# Substitutions in a helical minibinder against peroxiredoxin-6

This site on peroxiredoxin-6 poses a problem of mixed chemistry. Nonpolar side chains, prolines and exposed backbone lie among charged residues, spread over several loops and a short stretch of helix. A binder has to cover the greasy parts while leaving the polar groups with partners or access to water.

Target sequence: MPGLLLGDVFPNFEAEATTGKLKLHEFLEDSWGVLFSHPRDYTPVCTTELGRAARLASEFSKRNVKMIALSIDCLEDHHGWTKDILAYNCEESDCCALPFPIIADSKRELAVALGMLDPDEKDKDGMPLTARCVFIIGPDKRLKLSLLYPATTGRNFDEILRVVDSLQLTAGKRVATPADWQPGDCVMVPPNMPEEEAASLFSGGVYTKDLPSGKKYLRYTPQP

Starting binder, 64 residues: GVDEEQRMVDRMLQMMQYLYRRIMKTMEDAGASEEELQAMKELYEKMHRETVEFYEREKARLQQ

Co-folded model of the target and the binder:
């Protein structure tokens, strides 16, 4: 059974990060949060991931999302490794800092408390590393979505951005996003919403897909 | 509320216990030293204790 469930208030932990001491809820204020862990600094998959996260930082910022990275590496490693990450994805000479803090969980305390340690991944001393976790935290400080990836699967940060778009859209509108949804695509009308209510809420119209069952639950509307 | 937070803390403690057992077994199977095993045990005991203490402080604060 996972420790944190959807809708739980995310723990208001305190940590040391590249930008100084950080207390989660105070750092986030009224923004969304994306907390993501990686196994180890100075490794290829992790470098490409944080490089991609840095490249997308303005897109997250436009959506009122603050990003926070975490690993068990020390602050010295985070600062030194930042140069590699920036070189990987930044072509401008005045780009000298990542647009998000990296937490140094060097004692593994957050990783233990939040269930981020991967039993199957170890450093050269046999000590466990963090998995590739993502926690998406709403402005209400509640967990909205989580991802858990193994060390060998690099995360798609465009997908994380897509998921943020879905969460923010559906937080404000009584719709759901269908499989493979991209921002701007049609969305789904809730299956139990009466036709009259749907017509009143969705001025762009409602399309009902004909199904072999004859049931009318598969309904789409332009993104509101 | 306080009951919602207590249930969350209980789940966090259960997850810690589950992962502790699994991580310790994996470390033992890989030939980890006694010092490494002891360090991990102490870490999990510390975080279990601190998680309980944090919740008790939050409970007291909310009741004031």
């Amino acid at each position: 059974m996972p420790g944190l469930l959807l809708g739980d208030v995310f723990p208001n932990f305190e940590a040391e990060a590249t930008t100084g001491k950080l207390k989660l809820h105070e750092f986030l204020e009224d923004s969304w949060g994306v907390l993501f862990s990686h196994p180890r600094d100075y490794t290829p998959v992790c470098t490409t991931e944080l490089g991609r996260a840095a490249r997308l930082a303005s897109e997250f910022s436009k959506r009122n999302v603050k990003m926070i990275a975490l690993s068990i590496d020390c602050l010295e490693d985070h600062h030194g490794w930042t140069k590699d990450i920036l070189a990987y994805n930044c072509e401008e000479s005045d780009c000298c800092a990542l647009p998000f803090p990296i937490i140094a969980d060097s004692k593994r305390e957050l990783a233990v408390a939040l269930g981020m340690l991967d039993p199957d991944e170890k450093d050269k001393d046999g000590m466990p590393l963090t998995a590739r976790c993502v926690f998406i935290i709403g402005p209400d400080k509640r967990l909205k979505l989580s991802l858990l990836y193994p060390a060998t699967t690099g995360r798609n940060f465009d997908e994380i951005l897509r998921v943020v778009d879905s969460l923010q859209l559906t937080a404000g509108k009584r719709v759901a996003t269908p499989a493979d949804w991209q921002p701007g695509d049609c969305v789904m009308v809730p299956p139990n919403m009466p036709e009259e209510e749907a017509a009143s809420l969705f001025s762009g119209g409602v399309y009902t897909k004909d199904l072999p069952s004859g049931k009318k639950y598969l309904r789409y509307t332009p993104q509101p | 509320g306080v009951d919602e937070e207590q249930r969350m803390v209980d789940r966090m403690l259960q997850m810690m216990q589950y992962l502790y057992r699994r991580i310790m077994k994996t470390m033992e199977d890989a030939g980890a030293s006694e010092e490494e095993l002891q360090a991990m045990k102490e870490l999990y005991e510390k975080m279990h204790r601190e998680t309980v203490e944090f919740y008790e402080r939050e409970k007291a604060r909310l009741q004031q």

All contacts and effects on binding are estimated from modeled structures, and none has been tested by experiment. Each step makes its substitutions in the binder, starting from the best design so far.

## Step 1: Leu19Phe + Leu43Phe

Leu19Phe + Leu43Phe is predicted to weaken binding greatly. Leu19, in the binder's first helix, rests against target Gly115, while Leu43, in the second, meets target Arg108, Glu109 and Val112. The variant has no reliable placement. The rings may be too bulky, though neither can be blamed individually.

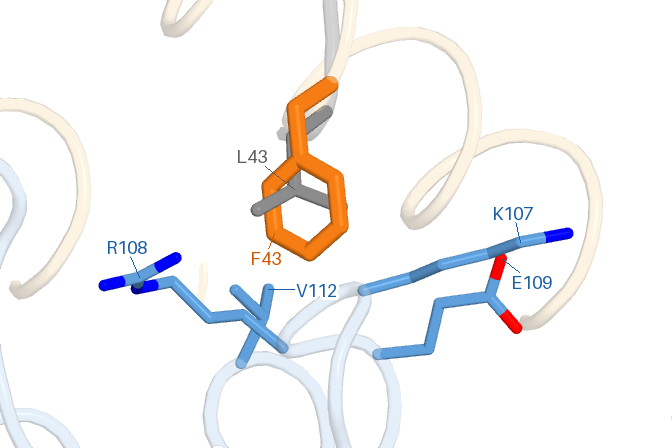
Leu43Phe overlaid on the earlier pose near target Lys107, Arg108, Glu109 and Val112, with the old side chain gray, the new one orange and target residues blue. In every panel, a dashed line is a polar contact in that particular model; the text follows the consensus of the predictions, so the two can differ.

## Step 2: Met12Arg

Met12Arg ranks far lower than the starting design. The methionine covers target Leu4 and Pro11, and with arginine the binding geometry becomes uncertain. A charged group probably suits this nonpolar patch poorly.

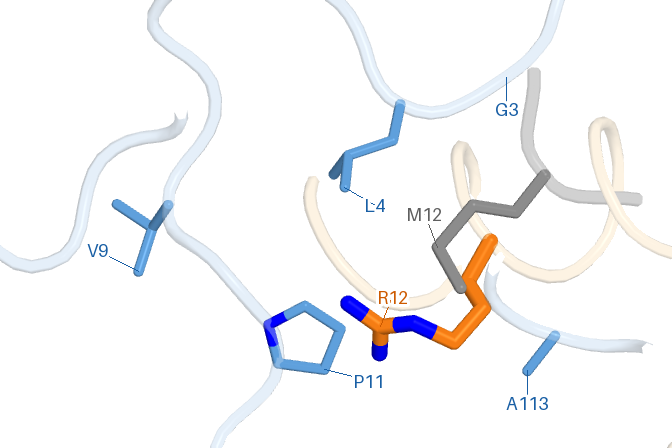
Met12Arg beside target Gly3, Leu4 and Pro11.

## Step 3: Thr26Met

Thr26Met is computed to be highly unfavorable. The threonine, in the first helix, only grazes target Pro119, Asp120 and Lys122, yet replacing it leaves no dependable complex. There may be little room for a longer side chain beside this loop.

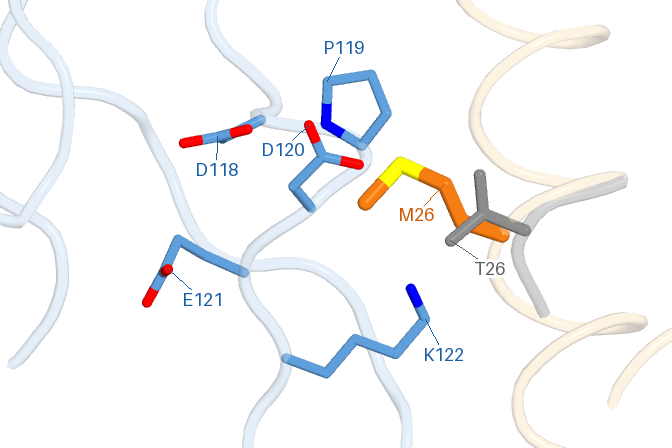
Thr26Met overlaid on the earlier pose near target Pro119, Asp120 and Lys122.

## Step 4: Tyr18Asn

Tyr18Asn is predicted to strengthen binding and is carried forward. Neither side chain at this first-helix position keeps a steady contact with the target. Elsewhere, binder Met12 gains contact with target Gly3, and binder Glu36 comes near the like charge of target Asp125. These mixed changes do not clearly explain the gain.

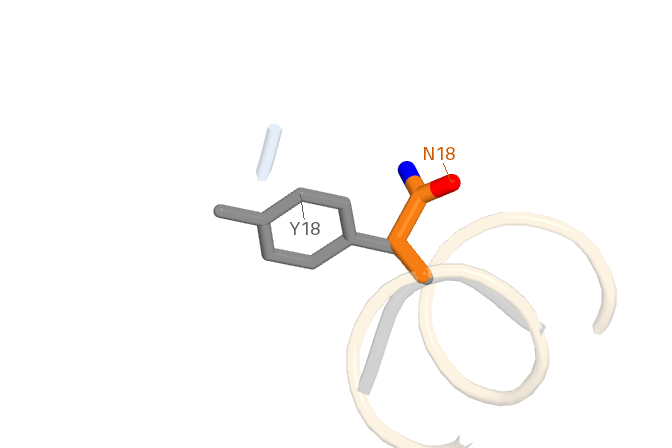
Tyr18Asn, with no target residue near enough to draw.

## Step 5: Glu5His

Glu5His is predicted to be severely damaging to the Asn18 design. The glutamate, early in the first helix, has no lasting target contact, so the contacts do not explain why the histidine variant cannot be placed reliably.

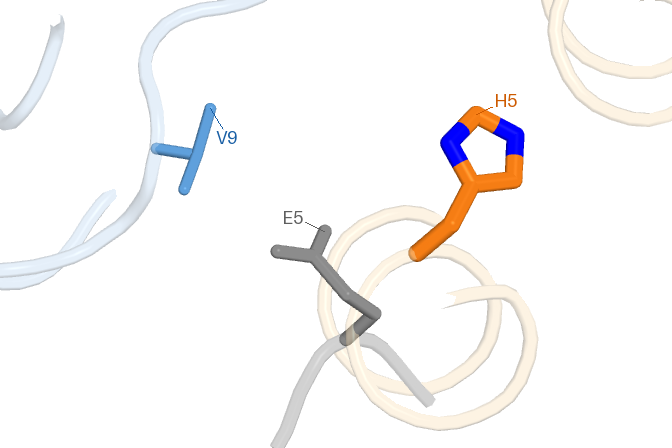
Glu5His near target Val9.

## Step 6: Met12Leu

With Met12Leu, the design ranks far lower. In the best design so far, the methionine lies against target Gly3, whereas leucine gives no well-defined complex. Both are nonpolar, which suggests that methionine's reach or unbranched shape matters here.

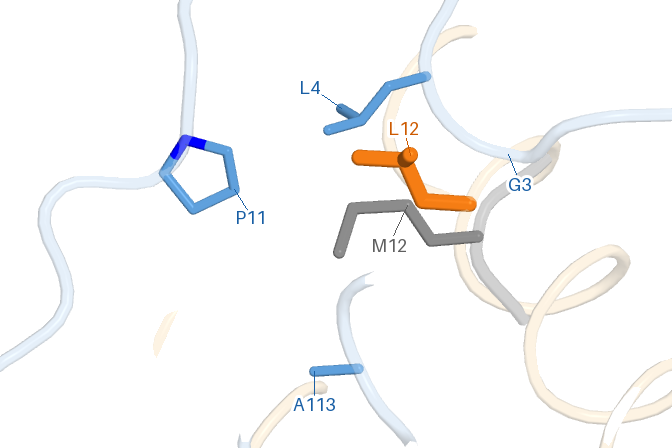
Met12Leu overlaid on the earlier pose near target Gly3, Leu4 and Pro11.

## Step 7: Met27Val

Met27Val is predicted to be strongly deleterious. The methionine reaches from the first helix to target Lys122, and the valine variant's position on the target is unresolved. Valine is shorter and less suited to helices, and either property could contribute.

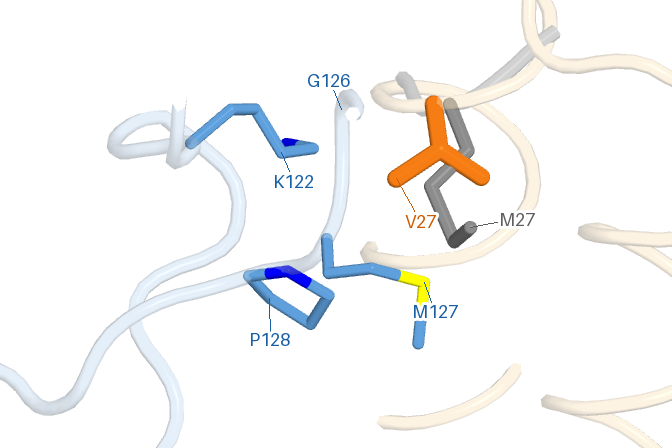
Met27Val overlaid on the earlier pose near target Lys122, Met127 and Pro128.

## Step 8: Met16Gln

Met16Gln is predicted to weaken binding sharply. This first-helix methionine sits against target Val112 and Ala113, and glutamine yields no trustworthy arrangement. The side chains are similar in length, so the likely cost is putting a polar amide on a nonpolar surface.

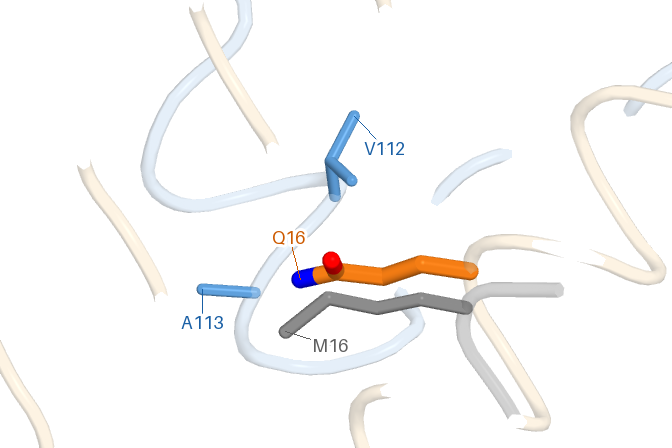
Met16Gln beside target Val112 and Ala113.

## Step 9: Thr26Met + Tyr55His

Thr26Met + Tyr55His ranks far below the Asn18 design. There, binder Thr26 touches target Pro119 and hydrogen-bonds to its backbone and to target Lys122, while binder Tyr55, in the second helix, has no steady partner on the target. The variant's binding mode is uncertain. Losing the threonine hydroxyl is a plausible cause, and Thr26Met also fares badly alone, but a contribution from Tyr55His cannot be excluded.

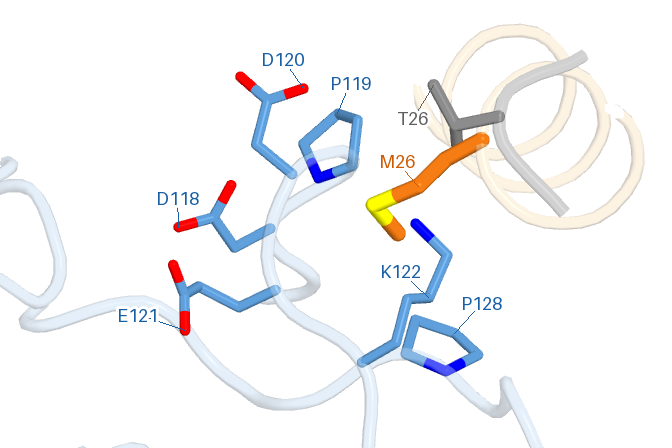
Thr26Met overlaid on the earlier pose near target Pro119, Lys122 and Pro128.

## Step 10: Leu19Met + Glu36Gln

Leu19Met + Glu36Gln is predicted to be advantageous, and both substitutions are kept. Binder Leu19 contacts target Gly115 and Pro119, whereas methionine retains only Pro119. In the second helix, Gln36 keeps the glutamate's contact with target Met127, removes the like-charge pairing with target Asp125 and hydrogen-bonds to that residue's backbone. Binder Ile23 and Tyr44 lose contact with target Leu117. Trading repulsion for a hydrogen bond could explain the gain, although neither substitution is tested alone.

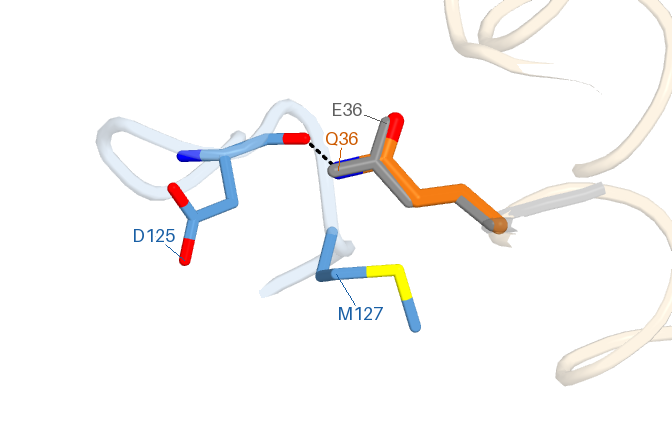
Glu36Gln beside target Asp125 and Met127.

## Step 11: Arg11Glu

Arg11Glu is computed to be very unfavorable. From the first helix, the arginine forms a salt bridge with target Asp8, hydrogen-bonds to the backbone of target Gly3 and lies along target Gly3 and Leu5. Glutamate gives no reliable complex, probably because it cannot replace those bonds and would repel the aspartate.

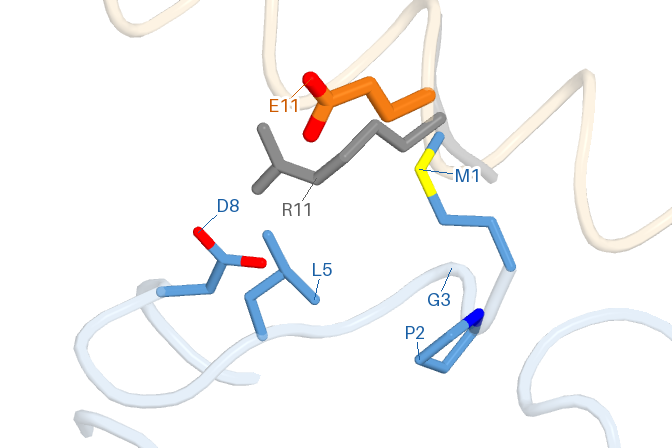
Arg11Glu overlaid on the earlier pose near target Gly3, Leu5 and Asp8.

## Step 12: Met16Gln

Met16Gln, now in the design carrying Met19 and Gln36, again ranks far lower. Methionine's contacts with target Val112 and Ala113 give way to an uncertain placement, supporting the inference that this spot needs a nonpolar side chain.

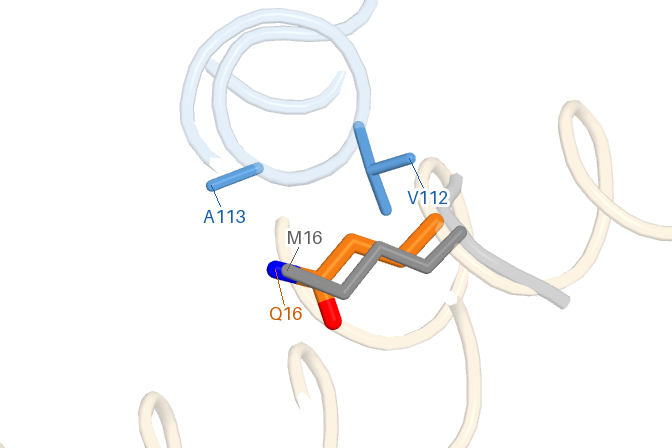
Met16Gln near target Val112 and Ala113.

## Step 13: Glu5Leu

Glu5Leu is predicted to be beneficial and joins the best design so far. Neither residue contacts the target consistently, so the interface offers no direct explanation. Leucine favors helices more than glutamate or histidine does, which would fit both results at this position but remains conjecture.

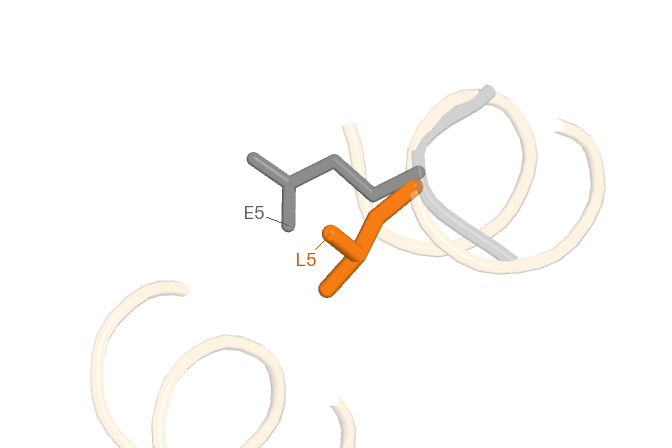
Glu5Leu, with no target residue close enough to show.

## Step 14: Met12Trp

Met12Trp is predicted to be highly damaging. Tryptophan keeps methionine's contacts with target Gly3, Leu4 and Pro11 and adds a hydrogen bond to the Gly3 backbone. However, binder Arg11 loses both its hydrogen bond and its packing with that glycine, and binder Met8 loses contact with target Leu4. The large ring appears to fit at its neighbors' expense.

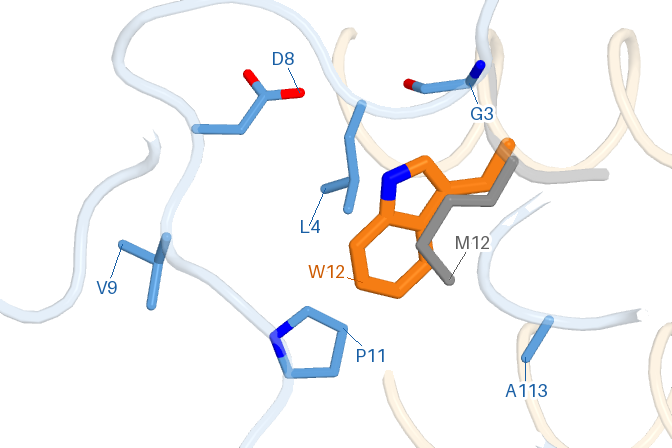
Met12Trp among target Gly3, Leu4, Asp8 and Pro11.

## Step 15: Lys46Tyr

Lys46Tyr is predicted to be neutral and is not retained. In the second helix, lysine's salt bridge with target Glu109 becomes a packing contact from tyrosine. That glutamate also loses its contact with binder Leu43 and its proximity to the like charge of binder Glu50. The gains and losses may roughly cancel.

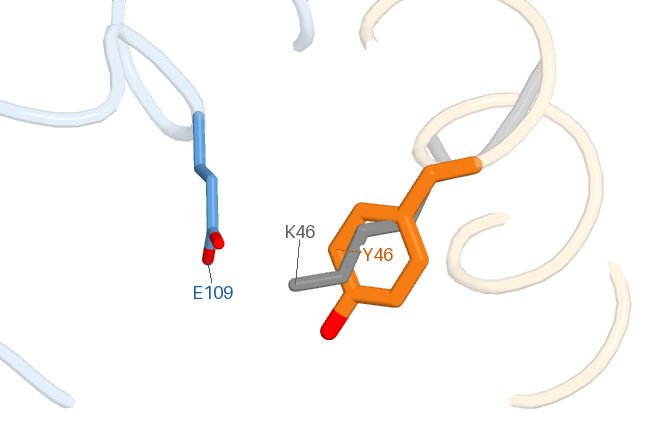
Lys46Tyr beside target Glu109.

## Step 16: Leu43Tyr

Leu43Tyr is predicted to weaken binding substantially. Leucine fits against target Arg108, Glu109 and Val112, while tyrosine leaves the complex poorly defined. The site probably has too little room for an aromatic ring, a reading consistent with step 1.

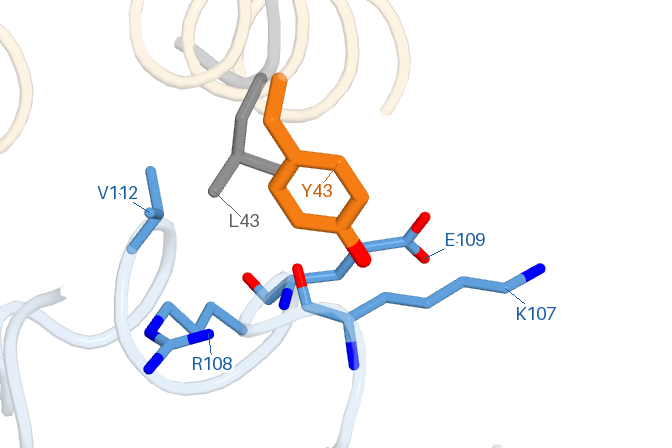
Leu43Tyr overlaid on the earlier pose near target Arg108, Glu109 and Val112.

## Step 17: Met47Arg

Met47Arg ranks far lower than the best design so far. This second-helix methionine covers target Glu109 and Val112. Arginine could in principle pair with the glutamate, but no dependable placement emerges. Nonpolar cover for the valine may matter more.

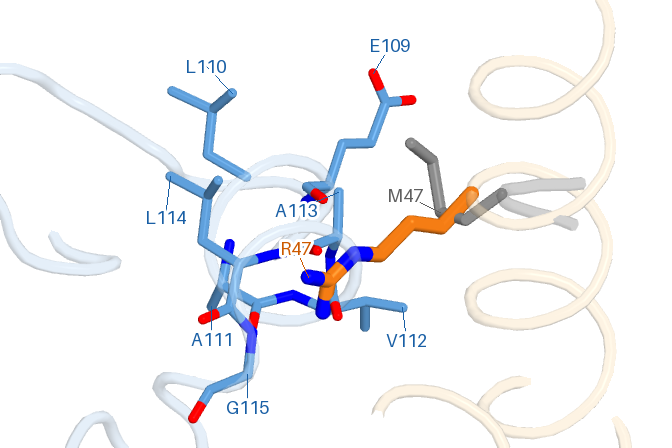
Met47Arg near target Glu109, Val112 and Ala113.

## Glu5Leu + Tyr18Asn + Leu19Met + Glu36Gln

The best design overall comes from step 13 and carries these four substitutions. It ranks far higher than the start, and its interface is predicted with confidence.

Final binder: GVDELQRMVDRMLQMMQNMYRRIMKTMEDAGASEEQLQAMKELYEKMHRETVEFYEREKARLQQ

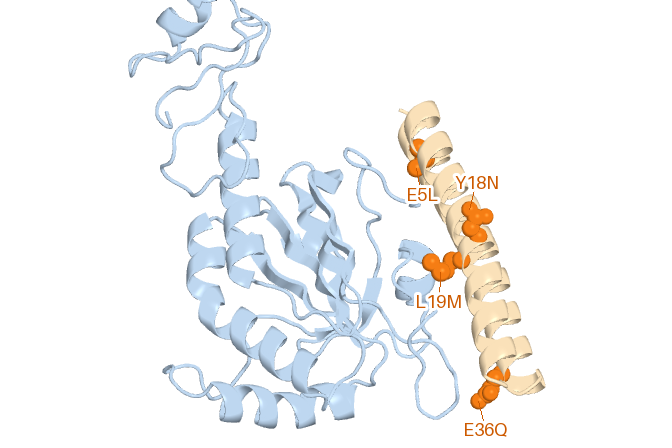
The whole final complex, with the target pale blue, the binder pale orange and the side chains that differ from the start as orange spheres.

## What the predictions favor at this site

The predictions favor flexible, nonaromatic, nonpolar side chains at the center of the interface. Binder Met12 covers target Gly3, Leu4 and Pro11, where charged, branched and bulky replacements all rank far lower. Binder Met16, Leu43 and Met47 gather around target Val112, and the changes to avoid are an amide at 16, a ring at 43 and a positive charge at 47. Position 27 prefers methionine to valine beside target Lys122.

Around this core, the models favor matched polar groups: binder Arg11 for target Asp8 and the Gly3 backbone, and the small hydroxyl-bearing Thr26 for target Pro119 and Lys122. Neutral Gln36 beside target Asp125 is favored in combination with binder Met19. Acidic side chains facing either target aspartate are best avoided, whereas binder position 46 tolerates trading its salt bridge for packing. Positions without steady target contacts count as well, with the predictions preferring asparagine to tyrosine at binder position 18, and leucine to glutamate or histidine at position 5.